# Fitting an antibody to an acidic, aromatic surface

How do you bind a surface where carboxylates sit among aromatic rings? Acids are comfortable in water and need well-placed partners if covered, while rings call for close packing. That was the problem posed by this site on 1,4-dihydroxy-6-naphthoate synthase from Eubacteriales.

Target: MYDDLYCKVFVDTDMDYEKLFALLINCIDGKKEAVNYIITEWCDISVQKNKEYNVEQYLLDSTDFLYWKYYLDIEPHNIEESQYIKNIANLLSCLKGCCKGVIIACDFEDEVNGMM

Starting antibody Fv: VH: EVQLVESGPALVKPTQTLTLTCSFSGFSLRTSLIDVSWIRQPPGKALEWLALIEPFSSKNYITYSSSLKTRLTISKDTSKSQVVLTMTNMDPVDTATYYCARYRYHHLFGSTHYRLWGRGTLVTVSS VL: QPVLTQPPSASGTPGQRVTISCSGSSSNIGSYYVSWYQQVPGTAPKLLIYGNSRRPSGVPDRFSGSKSATSASLAISGLQSEDEADYYCAAPDKSNPYSAVFGGGTKLTVL

Computed backbone of the complex, before any changes:
Amino acid sequence: MYDDLYCKVFVDTDMDYEKLFALLINCIDGKKEAVNYIITEWCDISVQKNKEYNVEQYLLDSTDFLYWKYYLDIEPHNIEESQYIKNIANLLSCLKGCCKGVIIACDFEDEVNGMM
Amino acid sequence: EVQLVESGPALVKPTQTLTLTCSFSGFSLRTSLIDVSWIRQPPGKALEWLALIEPFSSKNYITYSSSLKTRLTISKDTSKSQVVLTMTNMDPVDTATYYCARYRYHHLFGSTHYRLWGRGTLVTVSS
Amino acid sequence: QPVLTQPPSASGTPGQRVTISCSGSSSNIGSYYVSWYQQVPGTAPKLLIYGNSRRPSGVPDRFSGSKSATSASLAISGLQSEDEADYYCAAPDKSNPYSAVFGGGTKLTVL
């Protein structure tokens, strides 16, 4: 049981922003709510260009996810915790099918990783 | 579970420097994803924001209350899972309960909030 | 002065609806989203509302928030005795968007 279900998901991909956004909508069966914002019945997703993205650091170590191009901010609404965690795991599995790398950072990341 | 615990002296004399530590546990793999603010509350009075540290990526972004900026320093010790606040030249008006709190920022709406608070530590400034 | 203004007190009886106002300026509430905190005496504050109207997990739906122009409001429906507490609004201010300006607090008494 977790008090804070916020997650940040770092994404390594050659896709541009618009293609990543479209992938996310398909993965989560989501609806565009605003330019950088997707809503579903159970969560909100903000799709962000990572201001810390650094080509030189990325080329030096492409596994250092803090320097990847994109990240997502994800918040739940109106969903049971256990189902939310399952849905996040399903979302990450979908993204990993199309992206070079996907890393979740949240208080429940071990449970998500255990489901994948 | 993420937990925050404040520690420091209960009593400080005027003009001395206060050092407070926020220890956190149960956090995610990356300490850069735990953004911390210090907030204080004088007895019977309102909450007052003091400082923020955002240790995300290659930068330690730090900001302070404008009225207290010259007296405050905030830093992070990732090897100890701690954030440290120092406040110089303490005065009796600085008597308060000091909290560390987990800062959250929702990019879409520019929403900021403090989702998780430590239990607080009372610091009395008295001769 | 960019201080958020709240009534110093409010009261109601069990089952009633109570609202607590929070008045700011264009530099804070007018530009940023509002959060609300409940503080039971002797305890740390607890987040009730963020993003003007969103509830974190575990907060009952009888708590609701709203914002109009430079003012915000917290509403508590179906008032219960455990709602007796201090309530604070907060928002960033343009002078430092990563900061928070808190309201003076409202002491809610349940009669």

Every structure and binding outcome here was computed, not measured. I'll mark antibody residues and swaps HC (heavy chain) or LC (light chain), numbered sequentially along each chain; unmarked residues are the target's. Each mutant was built on the baseline, the best design up to that point.

## HC R30S/R102N/R115K, LC Y50V

The predicted effect of these swaps on binding was strongly negative. In CDR-H3, HC R102 had formed salt bridges with D4 and D107, and HC R115 with D4 and E75. HC R30 had rested against F65, and framework LC Y50 had hydrogen-bonded to E75. The mutant could not be placed reliably, so I can only suspect the weakened pairing with those acids.

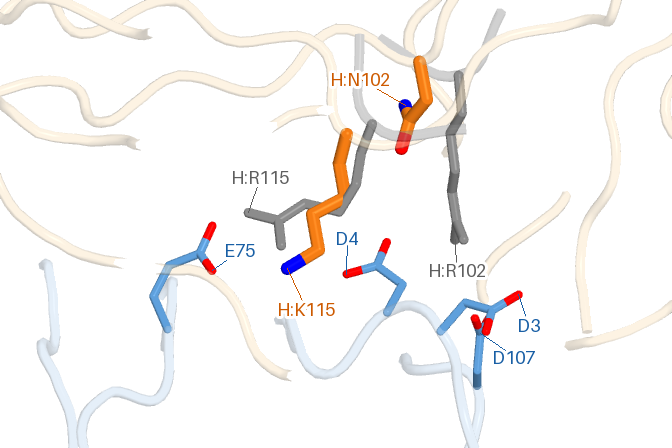
HC R115K and R102N near D3, D4, E75 and D107, with old side chains gray, new ones orange and target residues blue. These views use one predicted model apiece and draw its polar contacts as dashes; the text counts only contacts that most of the models share.

## HC F56W/L108Y

In terms of predicted binding, this pair improved on the baseline. In CDR-H2, HC F56 had packed against F10 and E52, whereas tryptophan only grazed E52 and L66. In CDR-H3, tyrosine kept the leucine's contact with Y37 and also reached E33. HC R30 gained a hydrogen bond to the I104 backbone and packing against A105 and E109. The broader tyrosine may have helped, though neither swap was isolated. Both went forward.

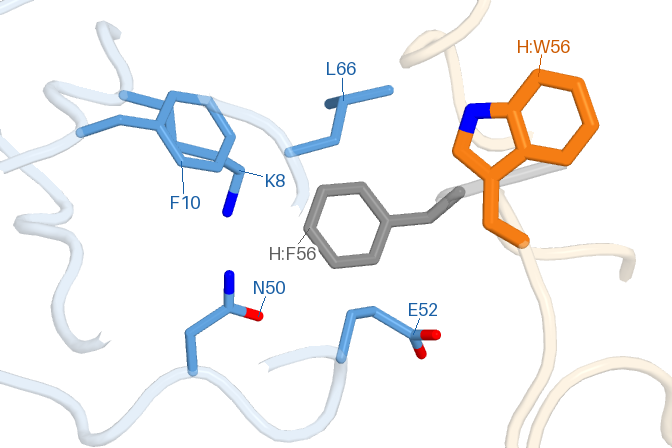
HC F56W with K8, F10, N50, E52 and L66.

## HC W56F/S58P/H106D/Y108L

After these swaps, the antibody was predicted to hold on more loosely than the baseline. Phenylalanine packed against K8, F10 and L66, and proline against E52. But aspartate gave up the histidine's contact with Y37, leucine lost E33, and HC R30 left I104 and A105. An added acid plausibly suited this acidic surface poorly.

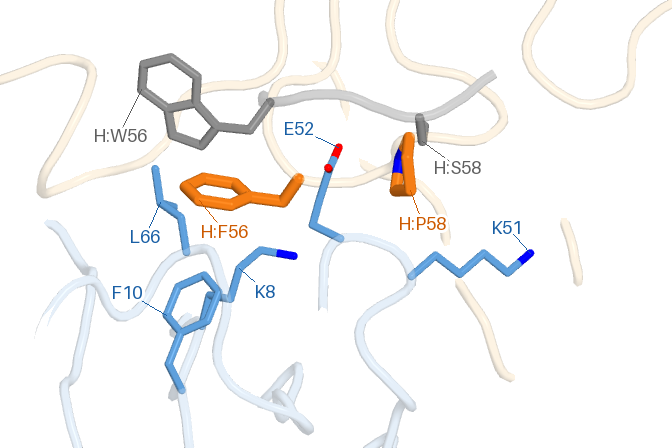
HC W56F and S58P with K8, F10, K51, E52 and L66, the old binder overlaid on the new pose.

## HC L33R/S57D

For this mutant, predicted binding was lower. In CDR-H1, HC L33 had packed against F10 and L66; arginine merely brushed L66. HC S57 had hydrogen-bonded to E52, and aspartate now put negative charge beside that acid. Repulsion and poorer hydrophobic packing probably both contributed.

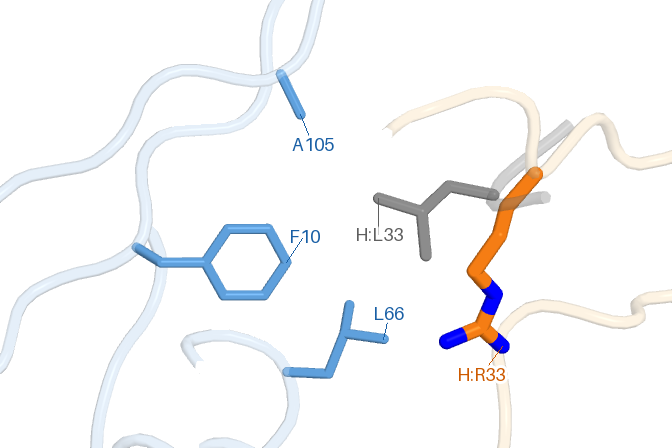
HC L33R with F10, L66 and A105.

## HC R102K/R115K

Once both arginines became lysines, the modelled grip was looser than the baseline's. Notice that charge was unchanged. HC K102 still bridged D4 and D107, but HC K115 only packed against D4, losing its salt bridges to D4 and E75. I infer that arginine's broad guanidinium group spanned those acids better than lysine's compact amine.

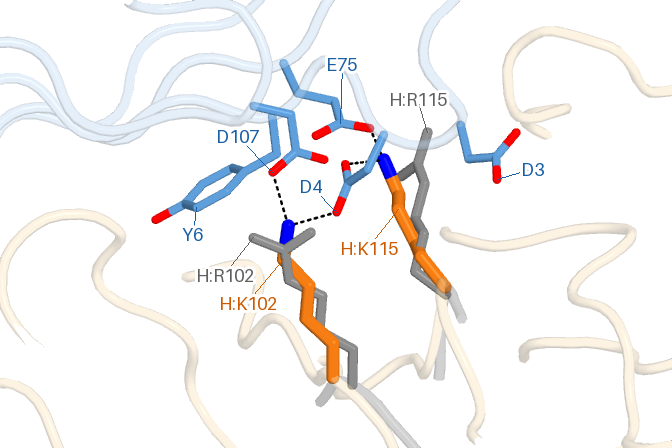
HC R115K and R102K with D3, D4, Y6, E75 and D107.

## HC R30Y/R104T

The computed effect of this pair on binding was sharply negative. HC R30 had engaged the I104 backbone, A105 and the charge of E109, while HC R104 had paired with D4 and lain against Y6. Neither replacement could form a salt bridge, which may explain why no dependable pose emerged.

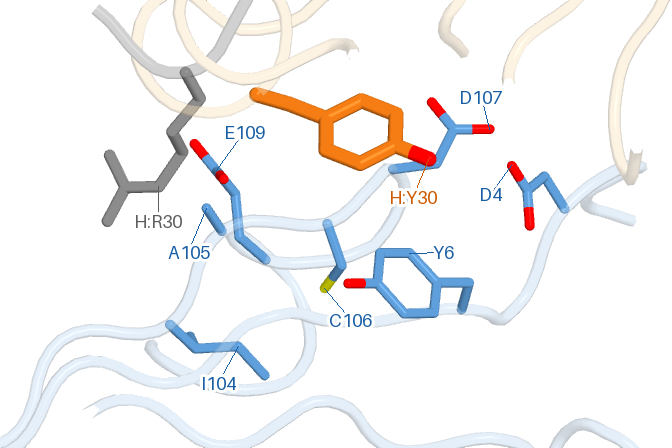
HC R30Y with D4, Y6, I104, A105, C106, D107 and E109.

## HC R104K/H107N

In predicted binding, these swaps were a long step backward from the baseline. HC H107 had packed against S46 and Q48 and hydrogen-bonded to D73, and HC R104 had engaged D4 and Y6. The mutant's position was uncertain, so we cannot tell which contacts failed. Keeping charge and polarity was apparently not enough.

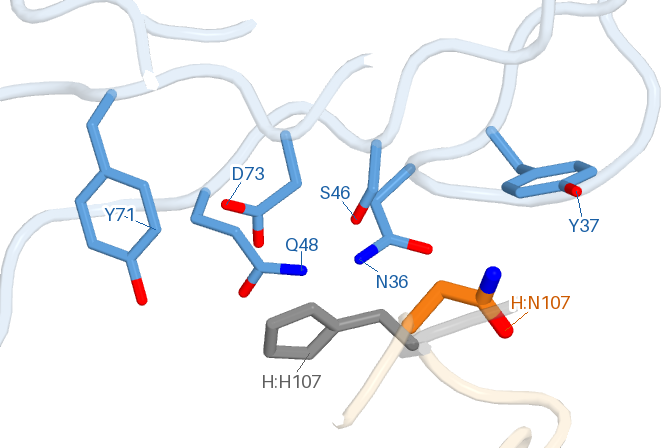
HC H107N with N36, Y37, S46, Q48, Y71 and D73.

## HC T31R/L33A/P55L/S58P

After these swaps, the antibody was expected to hold on more tightly than the baseline, and its pose shifted. HC S58 had scarcely reached E52; proline packed against E52 and Y67. Alanine gave up the leucine's F10 and L66 contacts and just grazed A105, while HC W56 gained K8. HC positions 31 and 55 made no steady contact before or after. Proline had also appeared in a weaker mutant, so the gain may have depended on the combination. All four went forward.

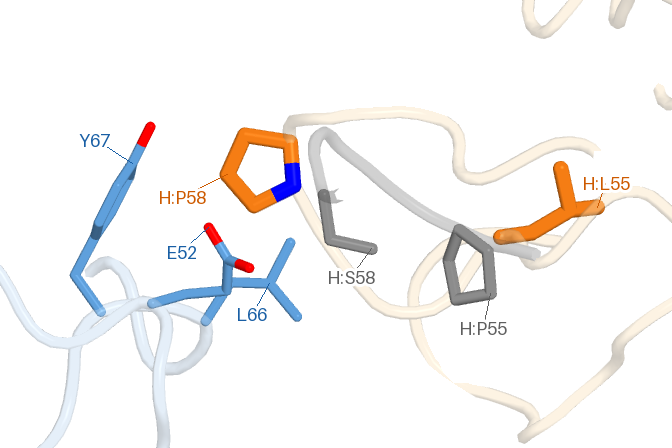
HC S58P and P55L with E52, L66 and Y67, the old binder overlaid on the new pose.

## HC Y108I, LC R54K

For this pair, modelled binding fell. HC Y108 had lain against A34 and Y37; isoleucine kept Y37 but traded A34 for S46. In CDR-L2, lysine preserved the salt bridge to D44, although HC H106 lost its hydrogen bond to that acid. The flat ring perhaps fitted better than a branched chain, but either swap could have been responsible.

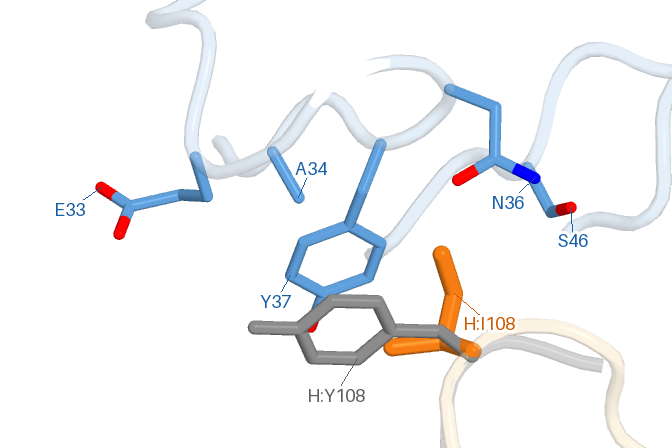
HC Y108I with E33, A34, N36, Y37 and S46.

## HC I34M/Y103A

Once these swaps were made, the predicted grip was far tighter than the baseline's. HC I34 had made no steady contact, whereas flexible methionine reached the ring of Y6. HC position 103 had no steady partner as tyrosine or alanine. Elsewhere, HC E54 gained a salt bridge to K51, and HC H106 lost its bond to D44. These contacts only partly explain so large a gain. Both swaps joined the baseline.

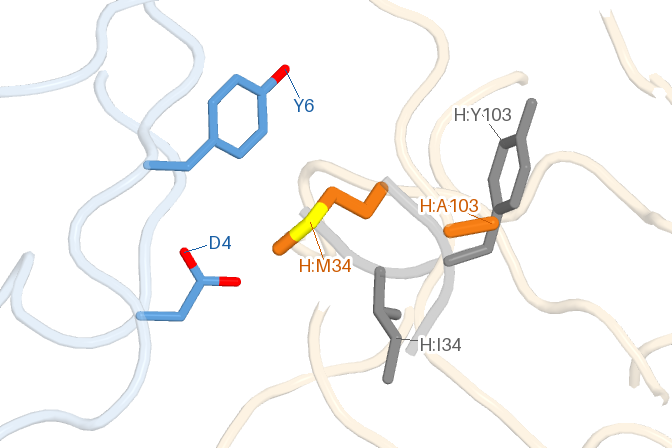
HC I34M and Y103A near D4 and Y6.

## HC R31Y/H106L/R115D, LC R54E

The predicted effect on binding here was heavily negative, with no trustworthy pose. In this baseline, HC R31 held the I104 backbone and E109, as HC R30 once had, and HC H106 lay against Y37. HC R115 paired with D4 and E75, and LC R54 with D44. Turning those last two arginines into acids probably replaced attraction with repulsion.

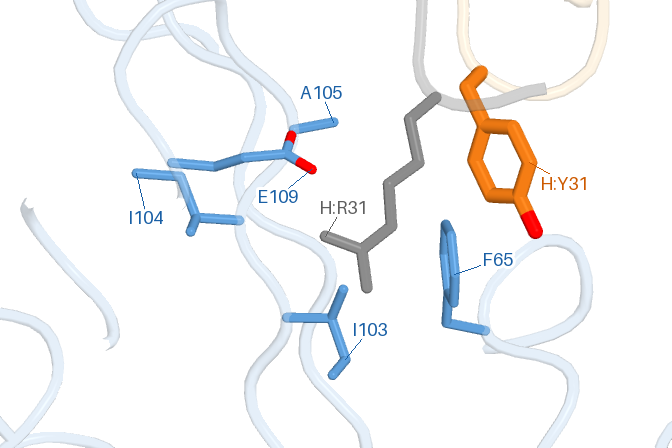
HC R31Y with F65, I103, I104, A105 and E109.

## HC F27M/R31Y/R104I, LC R54K

In computed binding, this mutant was a major step back from the baseline. Tyrosine lost the arginine's hold on I104 and E109. Isoleucine kept Y6 but could not replace the salt bridge from HC R104 to E75. Lysine retained D44 but dropped a hydrogen bond to Y37, while HC position 27 still only grazed D107. The lost polar contacts were the likely cost.

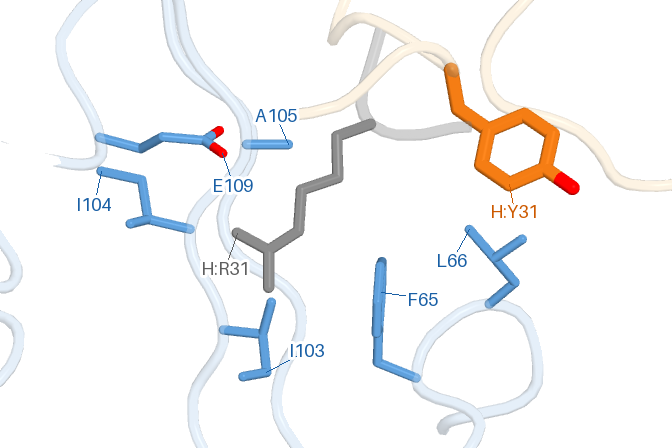
HC R31Y with F65, L66, I103, I104, A105 and E109.

## HC R30H/R102H/Y108L, LC Y50R

After these swaps, the modelled hold was much looser than the baseline's. HC position 30 still just brushed L66, but HC H102 lost the salt bridge to D107, and leucine lost A34. LC R50 bridged E75, where tyrosine had hydrogen-bonded, while HC R115 let go of that acid, suggesting competition. HC M34 also left Y6. Simply offering the acids another arginine did not rescue the mutant.

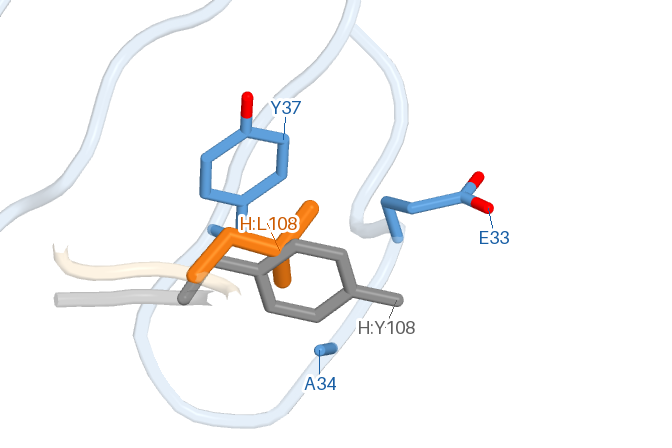
HC Y108L with E33, A34 and Y37.

## HC W56F/Y108L

For this return to the starting residues, predicted binding was lower. Tryptophan had by now covered K8, F10 and Y71; phenylalanine reached K8 and A105. Leucine again kept Y37 without A34. New hydrogen bonds from HC H106 and H107 to E75 and D73 apparently did not repay the lost aromatic surface.

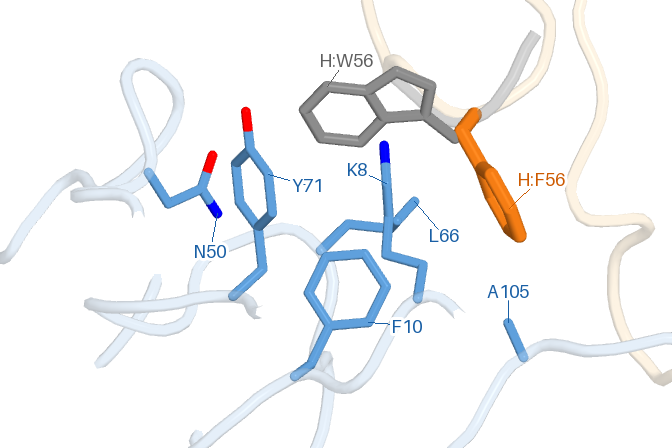
HC W56F with K8, F10, N50, L66, Y71 and A105.

## What this target asks of a binder

The best design carried HC T31R/L33A/I34M/P55L/F56W/S58P/Y103A/L108Y. It had a confidently modelled interface and was predicted to bind far better than the starting antibody.

Final sequence: VH: EVQLVESGPALVKPTQTLTLTCSFSGFSLRRSAMDVSWIRQPPGKALEWLALIELWSPKNYITYSSSLKTRLTISKDTSKSQVVLTMTNMDPVDTATYYCARARYHHYFGSTHYRLWGRGTLVTVSS VL: QPVLTQPPSASGTPGQRVTISCSGSSSNIGSYYVSWYQQVPGTAPKLLIYGNSRRPSGVPDRFSGSKSATSASLAISGLQSEDEADYYCAAPDKSNPYSAVFGGGTKLTVL

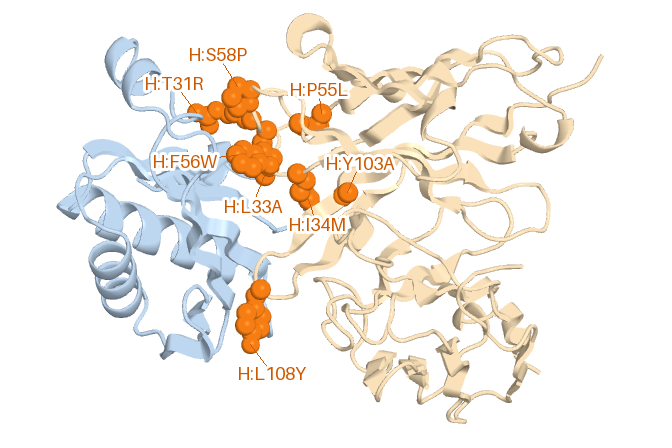
The final complex, with the target pale blue, the antibody pale orange and side chains changed from the start as orange spheres.

So what do the predictions favor? First, arginines placed against the acids: HC R31 at E109, HC R102 at D107, HC R104 at E75, HC R115 between D4 and E75, and LC R54 at D44. Second, broad rings: HC W56 over K8, F10 and Y71, and HC Y108 over A34 and Y37. Around these, they favor nonpolar packing from HC A33, M34 and P58, histidines at HC 106 and 107, and hydrogen bonds from HC S57 to E52 and LC Y50 to E75.

They disfavor acids facing acids, shrinking those two rings, and treating lysine as interchangeable with arginine. Because swaps always came in groups, each preference remains an inference.